# Reshaping a Helical Minibinder on a Response Regulator Domain

The target is a response regulatory domain-containing protein from Synechococcales, and the sequence shown may be only one domain of it. Domains of this family typically act as signalling switches controlled by phosphorylation.

Target sequence: MQDVGREITVAVVEDNPRIRELLQEEISDEGHRFLSFGTAEEFLKAIQDNDLTVDLVLLDVMLPGMDGLSCLRHLKQNNRPNHHDQAPKIVIVTALNDEDKRRQAMADGAEDYVLKPDLFLRLPELLRATASL

Starting minibinder, the first template: SKKEKKRELYGYVLALIVVAEEAKKDKEAAKKKFDKTLEAVKKLDAKAQKKVVKELAKSPVAKELAEEVKAKLQ

Computed backbone of the complex, before any changes:
Amino acid sequence: MQDVGREITVAVVEDNPRIRELLQEEISDEGHRFLSFGTAEEFLKAIQDNDLTVDLVLLDVMLPGMDGLSCLRHLKQNNRPNHHDQAPKIVIVTALNDEDKRRQAMADGAEDYVLKPDLFLRLPELLRATASL
Amino acid sequence: SKKEKKRELYGYVLALIVVAEEAKKDKEAAKKKFDKTLEAVKKLDAKAQKKVVKELAKSPVAKELAEEVKAKLQ
Repeated sequence: MQDVGREITVAVVEDNPRIRELLQEEISDEGHRFLSFGTAEEFLKAIQDNDLTVDLVLLDVMLPGMDGLSCLRHLKQNNRPNHHDQAPKIVIVTALNDEDKRRQAMADGAEDYVLKPDLFLRLPELLRATASL
Repeated sequence: SKKEKKRELYGYVLALIVVAEEAKKDKEAAKKKFDKTLEAVKKLDAKAQKKVVKELAKSPVAKELAEEVKAKLQ
């Protein structure tokens, strides 16, 4: 019996455009929708203004303007998932192995904390786990 | 599998983009990460090594690093 996961929408908040392009290619190859934002402010506005449905957020910590941990808190304080029974899963993605930031992210409700070099190895698992809900 | 190899390759490309960004602030820390990632890339076959260089060069911040990687793989 095959486990048939649904198509999900993945939002990527990352200021490096080449990293966004690499993620777009992989997520689309797995059959999912991809949205990307260069800042946390653009992402939060898009959710609010467009009634945007997002299942998984890949959220960089080091962003211009509002940082990713502040964005995480904004997402968790709202308790209204767009047209879903569940809030989006939020995975922090970062260049730095910083234990204090990892603990803060997990305490604030992040689903996981993933170093950028490990992201592509972890991505199929993250997508499958989200699509199975 | 082909997809697993692509993911490994893109993981190295992403790691090298991070190295290029970090080198702007801390060249010594970036060098350590660069050496580690380069050793992993050297274990790939020649076709995959060329693809790492090609994909890395698409990032403006990593264009100089892509030339360095290309030279060290020869």

The site on the target combines two kinds of surface. One is greasy, with Ile19, Leu22, Leu119 and Phe120, bordered by Lys116 and Pro117. The other is an acidic rim formed by Glu25, Glu26, Asp29 and Glu30. Arg18 and Asn16 lie at a further edge. The binder covers most of this with its helix 1, while Glu55 and Lys58 on helix 3 and Ser59 in a loop sit near target Arg18.

All structures and effects here come from computation, not from experiment, so whether any of these designs binds is unknown. Each mutant is compared with the template, the best design so far.

## Helix 1 beside Arg18 and Lys116

The first mutant, I17T + V18L, has reduced predicted binding, so the template stays. In the template, binder Ile17 packs against target Arg18 and Ile19, and binder Val18 against Ala95 and Lys116. Thr17 keeps only a faint contact with Asn16, whereas Leu18 holds Val18's contacts and adds Pro117. The loss of greasy surface at position 17 is a plausible cause, but the pair does not separate the two effects.

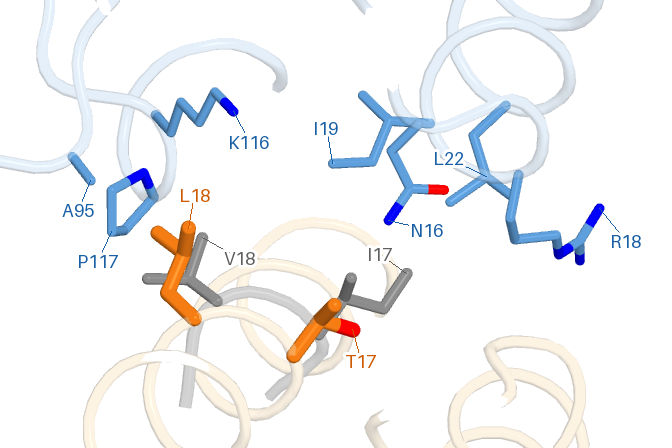
Close-up of I17T + V18L near target Arg18, Ile19, Ala95, Lys116 and Pro117, with the old side chains gray, the new ones orange and the target's residues blue. In every panel, a dashed line is a polar contact in that particular model; some don't hold up in repeat predictions, and the text doesn't count them.

## The acidic rim and the Arg18 corner

The mutant R7G + E55R suffers a large predicted loss and is set aside. Binder Arg7 forms salt bridges with target Glu26 and Glu30 and packs on Phe120 and Pro124; binder Glu55 forms a salt bridge with target Arg18. Glycine has no side chain to do Arg7's work, and Arg55 would put like charge near Arg18. Either could contribute, but the model gives no dependable pose from which to read new contacts.

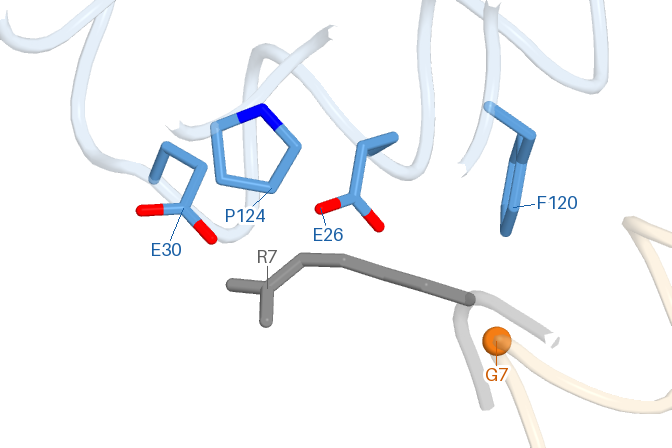
Close-up of R7G near target Glu26, Glu30, Phe120 and Pro124.

With E21M + K58Y, the modelled interaction gets weaker, and the template is kept. Binder Glu21 starts with a hydrogen bond to target Asn16, and Met21 has no lasting contact to replace it. Tyr58 still packs on target Arg18, as Lys58 does, while binder Ser59 picks up a hydrogen bond to Asn16. The lost polar contact at position 21 may matter, though the two substitutions are not tested apart.

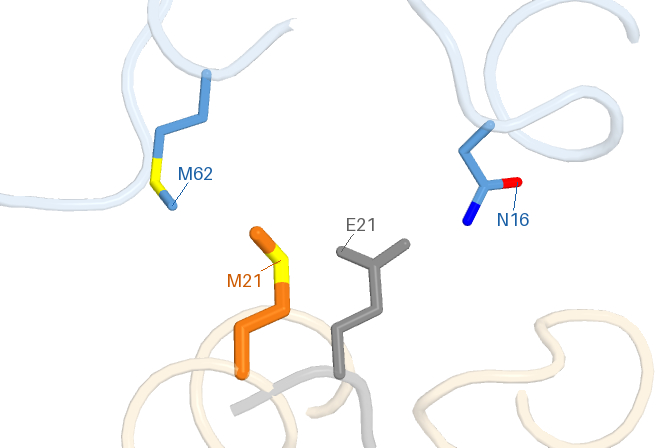
Close-up of E21M near target Asn16 and Met62.

The single substitution I17K is expected to hurt badly, and it is not carried forward. It replaces the greasy side chain that packs on target Arg18 and Ile19 with a charged one. Lysine suits Ile19 poorly and brings like charge towards Arg18, a likely reason for the loss, although this mutant has no reliable modelled pose.

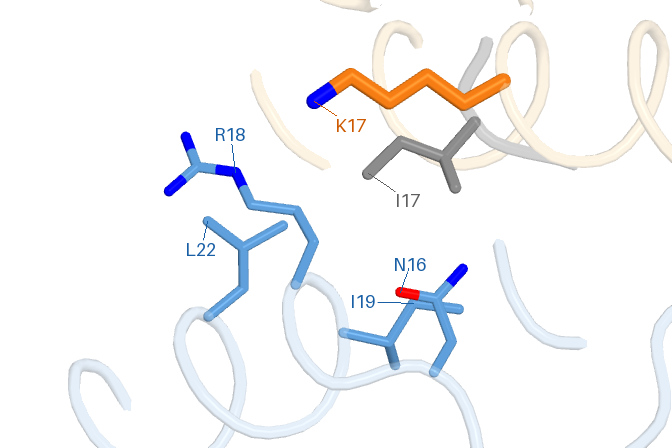
Close-up of I17K near target Asn16, Arg18, Ile19 and Leu22.

For E55W, predicted affinity is essentially unchanged, and the template remains in place. The salt bridge from Glu55 to target Arg18 disappears, while the backbone of Trp55 forms a hydrogen bond to the same residue. Binder Arg7 also gains packing on Glu26. The Glu55 salt bridge therefore seems dispensable in this setting.

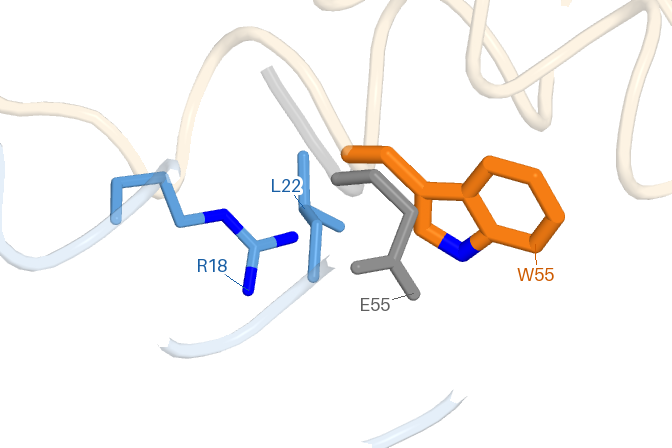
Close-up of E55W near target Arg18 and Leu22.

The mutant K3I + K6R shows a predicted loss and does not replace the template. Lys3 begins in a salt bridge with target Glu30, which uncharged Ile3 cannot form. Position 6 stays basic: Lys6 pairs with Glu25 and Asp29, Arg6 with Glu26 and Asp29. Losing the charge at position 3 is the more obvious suspect, but the pair leaves this open.

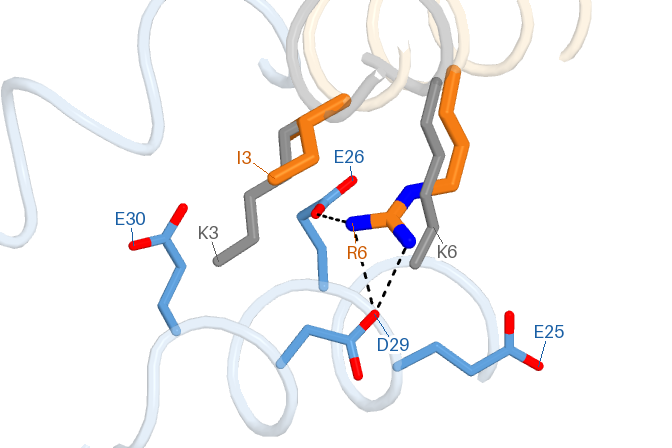
Close-up of K3I + K6R near target Glu25, Glu26, Asp29 and Glu30.

R7M + E55Y brings another large predicted loss, and the template stands. Methionine could still offer greasy contact to target Phe120 and Pro124, but it has no charge for Glu26 and Glu30. That may be the weakness, although Tyr55 changes at the same time and the complex is again not modelled with confidence.

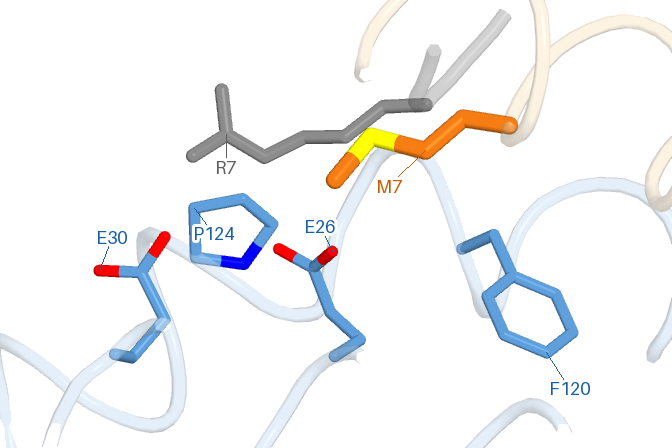
Close-up of R7M near target Glu26, Glu30, Phe120 and Pro124.

K6L leaves predicted binding about where it was, so the template is retained. Lys6 loses its salt bridges with target Glu25 and Asp29, and Leu6 finds no stable contact of its own. In this template, then, the charge at position 6 appears to add little.

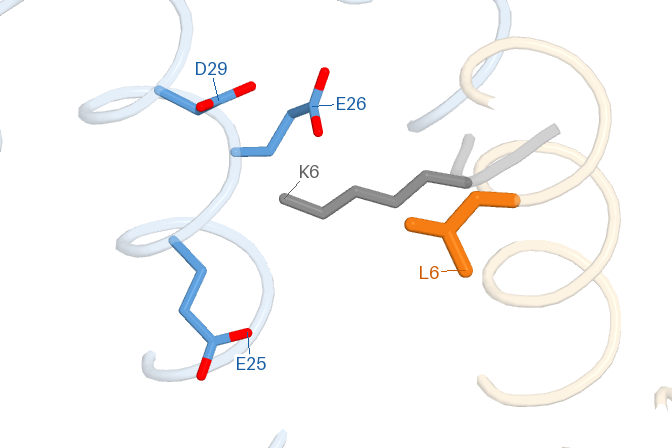
Close-up of K6L near target Glu25, Glu26 and Asp29.

## The greasy centre around Phe120

L14W produces a large predicted gain and becomes the new template. Leu14 already packs on target Ile19, Lys116, Leu119 and Phe120. Trp14 keeps all of these and extends to Glu14 and Val93. Its larger aromatic surface probably suits this greasy patch better. Around it, binder Arg7 gains a hydrogen bond to the backbone of Glu26, while Glu21 loses its hydrogen bond to Asn16, so that bond is not essential to the gain.

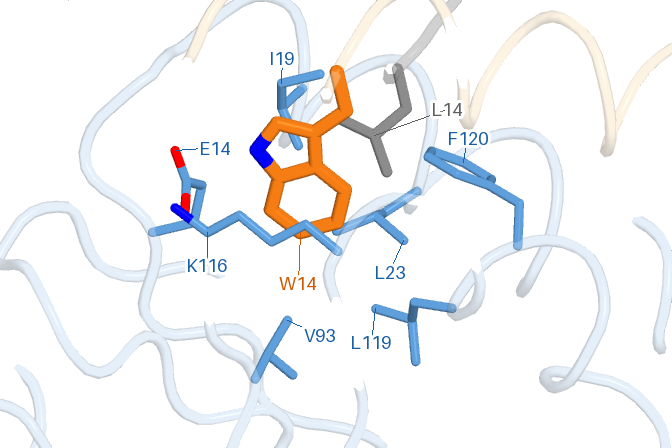
Close-up of L14W near target Glu14, Ile19, Leu23, Val93, Lys116, Leu119 and Phe120.

On this template, R7F + V61Q is predicted to be much weaker and is dropped. Arg7 now packs on target Glu26, Phe120 and Leu121 and forms salt bridges with Glu26 and Glu30. Phenylalanine is aromatic and greasy but cannot answer those acids, which may explain the loss. Val61 has no lasting target contact to lose, but its change is not tested alone, and the mutant lacks a trustworthy pose.

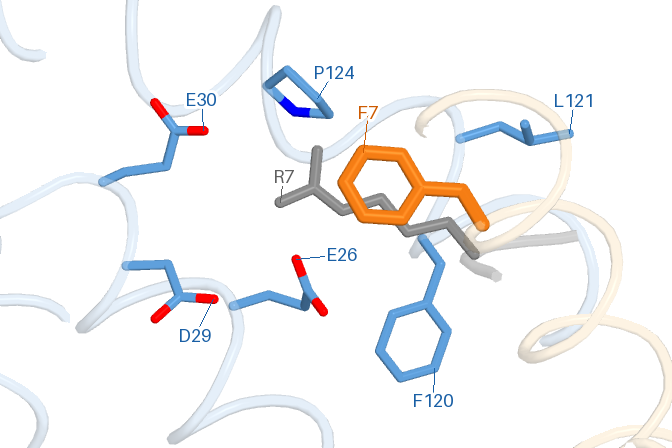
Close-up of R7F near target Glu26, Asp29, Glu30, Phe120, Leu121 and Pro124.

## The acidic rim again

K6R + K31Q improves predicted binding, and both substitutions enter the template. Arg6 forms salt bridges with target Glu26 and Asp29, just as Lys6 does in the preceding template. Position 31, on helix 2, has no lasting target contact before or after. The contacts therefore do not explain the gain, and it cannot be assigned to either substitution.

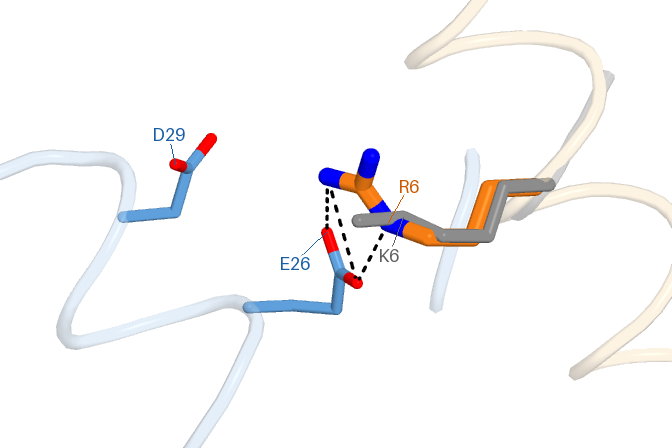
Close-up of K6R near target Glu26 and Asp29.

## The Asn16 loop and the helix 1 glycine

S59D comes with a large predicted loss, leaving the template as it is. Asp59 keeps Ser59's hydrogen bond to target Asn16, so that contact cannot account for the result. Elsewhere, binder Trp14 no longer packs on Glu14 and Leu23, which may be part of the cost. Why an acid here should disturb Trp14 is not clear from the contacts.

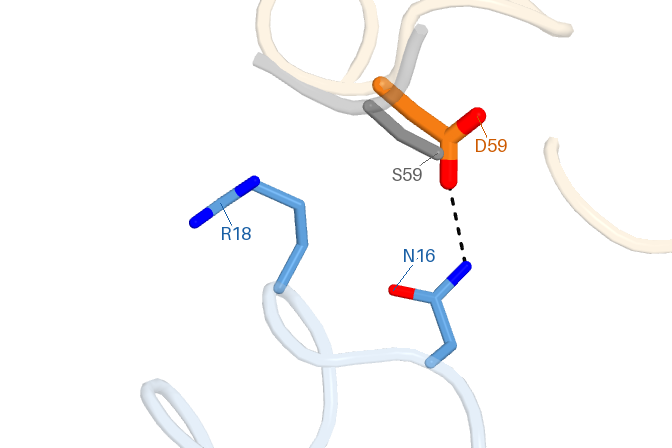
Close-up of S59D near target Asn16 and Arg18.

G11E is also predicted to bind far less well, and the template holds. Gly11 lightly touches target Lys116, Pro117 and Phe120. Glutamate's opposite charge might seem suited to Lys116, but its bulk probably fits poorly where glycine sits so near the target. No confident placement of the mutant is available to test that idea.

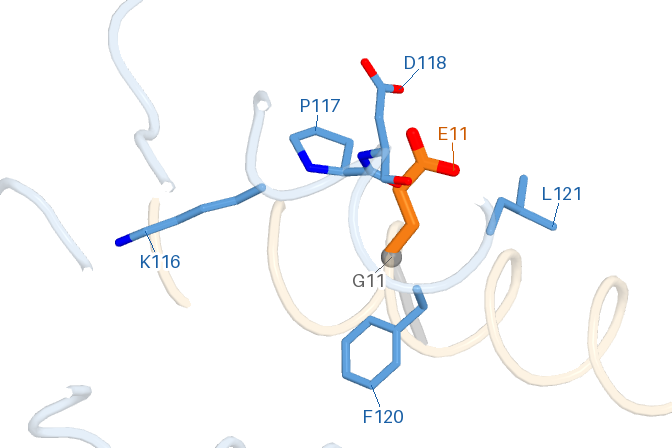
Close-up of G11E, laid onto the pose of the earlier design, near target Lys116, Pro117, Asp118, Phe120 and Leu121.

When S59D returns as S59D + L65V, predicted affinity again drops sharply, and neither change is kept. The hydrogen bond to Asn16 survives, and Trp14 once more loses its packing on Glu14 and Leu23. Position 65 has no lasting target contact with either side chain. The result agrees with that of S59D alone.

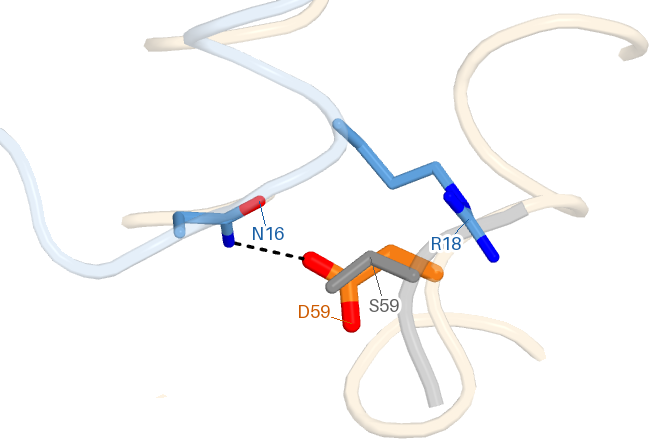
Close-up of S59D, from the mutant S59D + L65V, near target Asn16 and Arg18.

## Helix 1 from Leu121 to Ala95

E8R + V18L is predicted to match the template, which is not replaced. Glu8 packs on target Leu121, and Arg8 touches it only weakly. Leu18 keeps Val18's packing on Ala95 and adds Lys116 and Pro117. A loss at one position may be offset by a gain at the other, but this pair alone cannot show it.

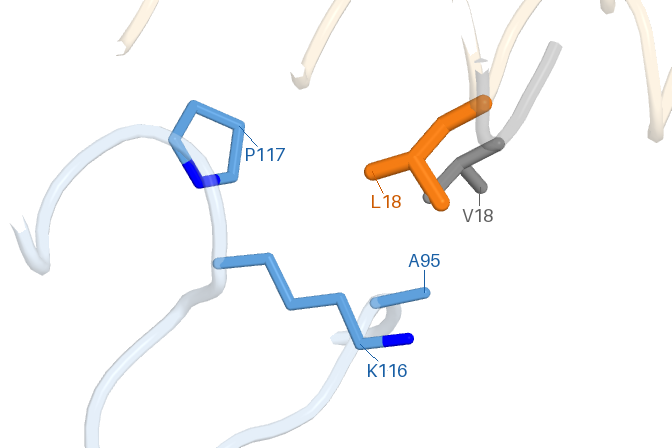
Close-up of V18L near target Ala95, Lys116 and Pro117.

E8R by itself reduces predicted binding, and the template stays. Arg8 still packs on Leu121, so the contacts give no clear reason. Beside the previous mutant, though, this one is informative: with Arg8 present, V18L appears to recover the loss.

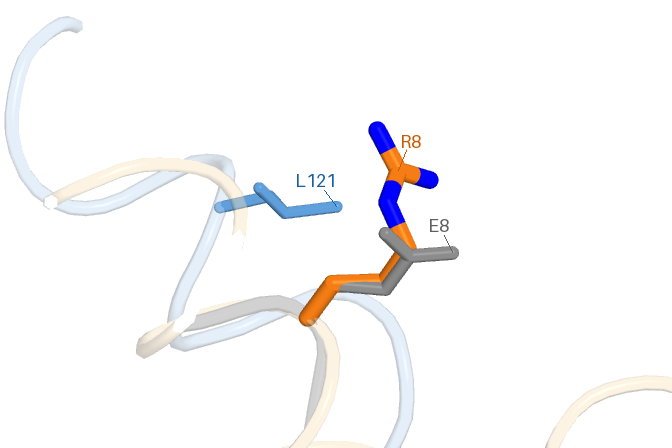
Close-up of E8R near target Leu121.

The best design overall is therefore the starting minibinder with L14W + K6R + K31Q, and its predicted gain over the start is large.

Final minibinder: SKKEKRRELYGYVWALIVVAEEAKKDKEAAQKKFDKTLEAVKKLDAKAQKKVVKELAKSPVAKELAEEVKAKLQ

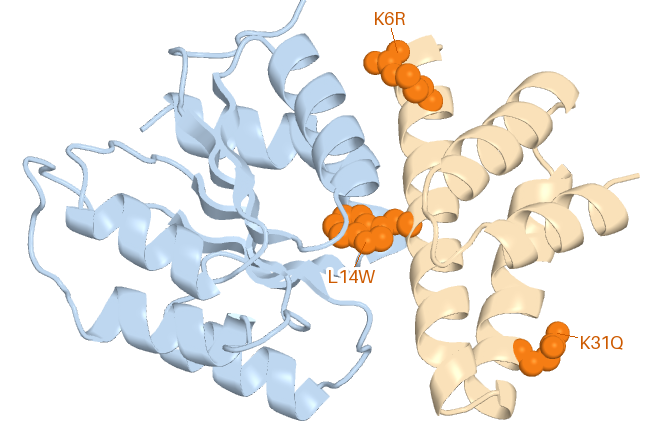
The whole final complex, with the target pale blue, the binder pale orange and the side chains that differ from the start shown as orange spheres.

## What this target wants from a binder

The predictions favor a helix that sets a greasy centre beside a basic end. Position 14 carries the centre: a large aromatic side chain, tryptophan, is favored over leucine against target Ile19, Val93, Leu119 and Phe120. Position 17 should stay greasy to meet Ile19; lysine is strongly disfavored there, and threonine is doubtful because it was tried only alongside V18L. At position 18, valine serves well, and leucine looks acceptable and perhaps helpful.

Facing the acidic rim, arginine at position 7 is the choice to keep. Glycine, methionine and phenylalanine all accompany large predicted losses, though always with a second substitution. A basic residue at position 6 fits the rim, but leucine costs little in the starting template, and arginine's share of the later gain is unknown. Lysine at position 3 is a sensible choice whose value is not isolated.

Some positions call for restraint. The predictions favor keeping glycine at 11, serine at 59 and glutamate at 8, and avoiding glutamate, aspartate and arginine there, respectively. Position 55 is more forgiving, since tryptophan can replace glutamate with little predicted change. The broader lesson is to fill the greasy centre, keep positive charge facing the acids, and not to assume that a preserved contact means preserved binding.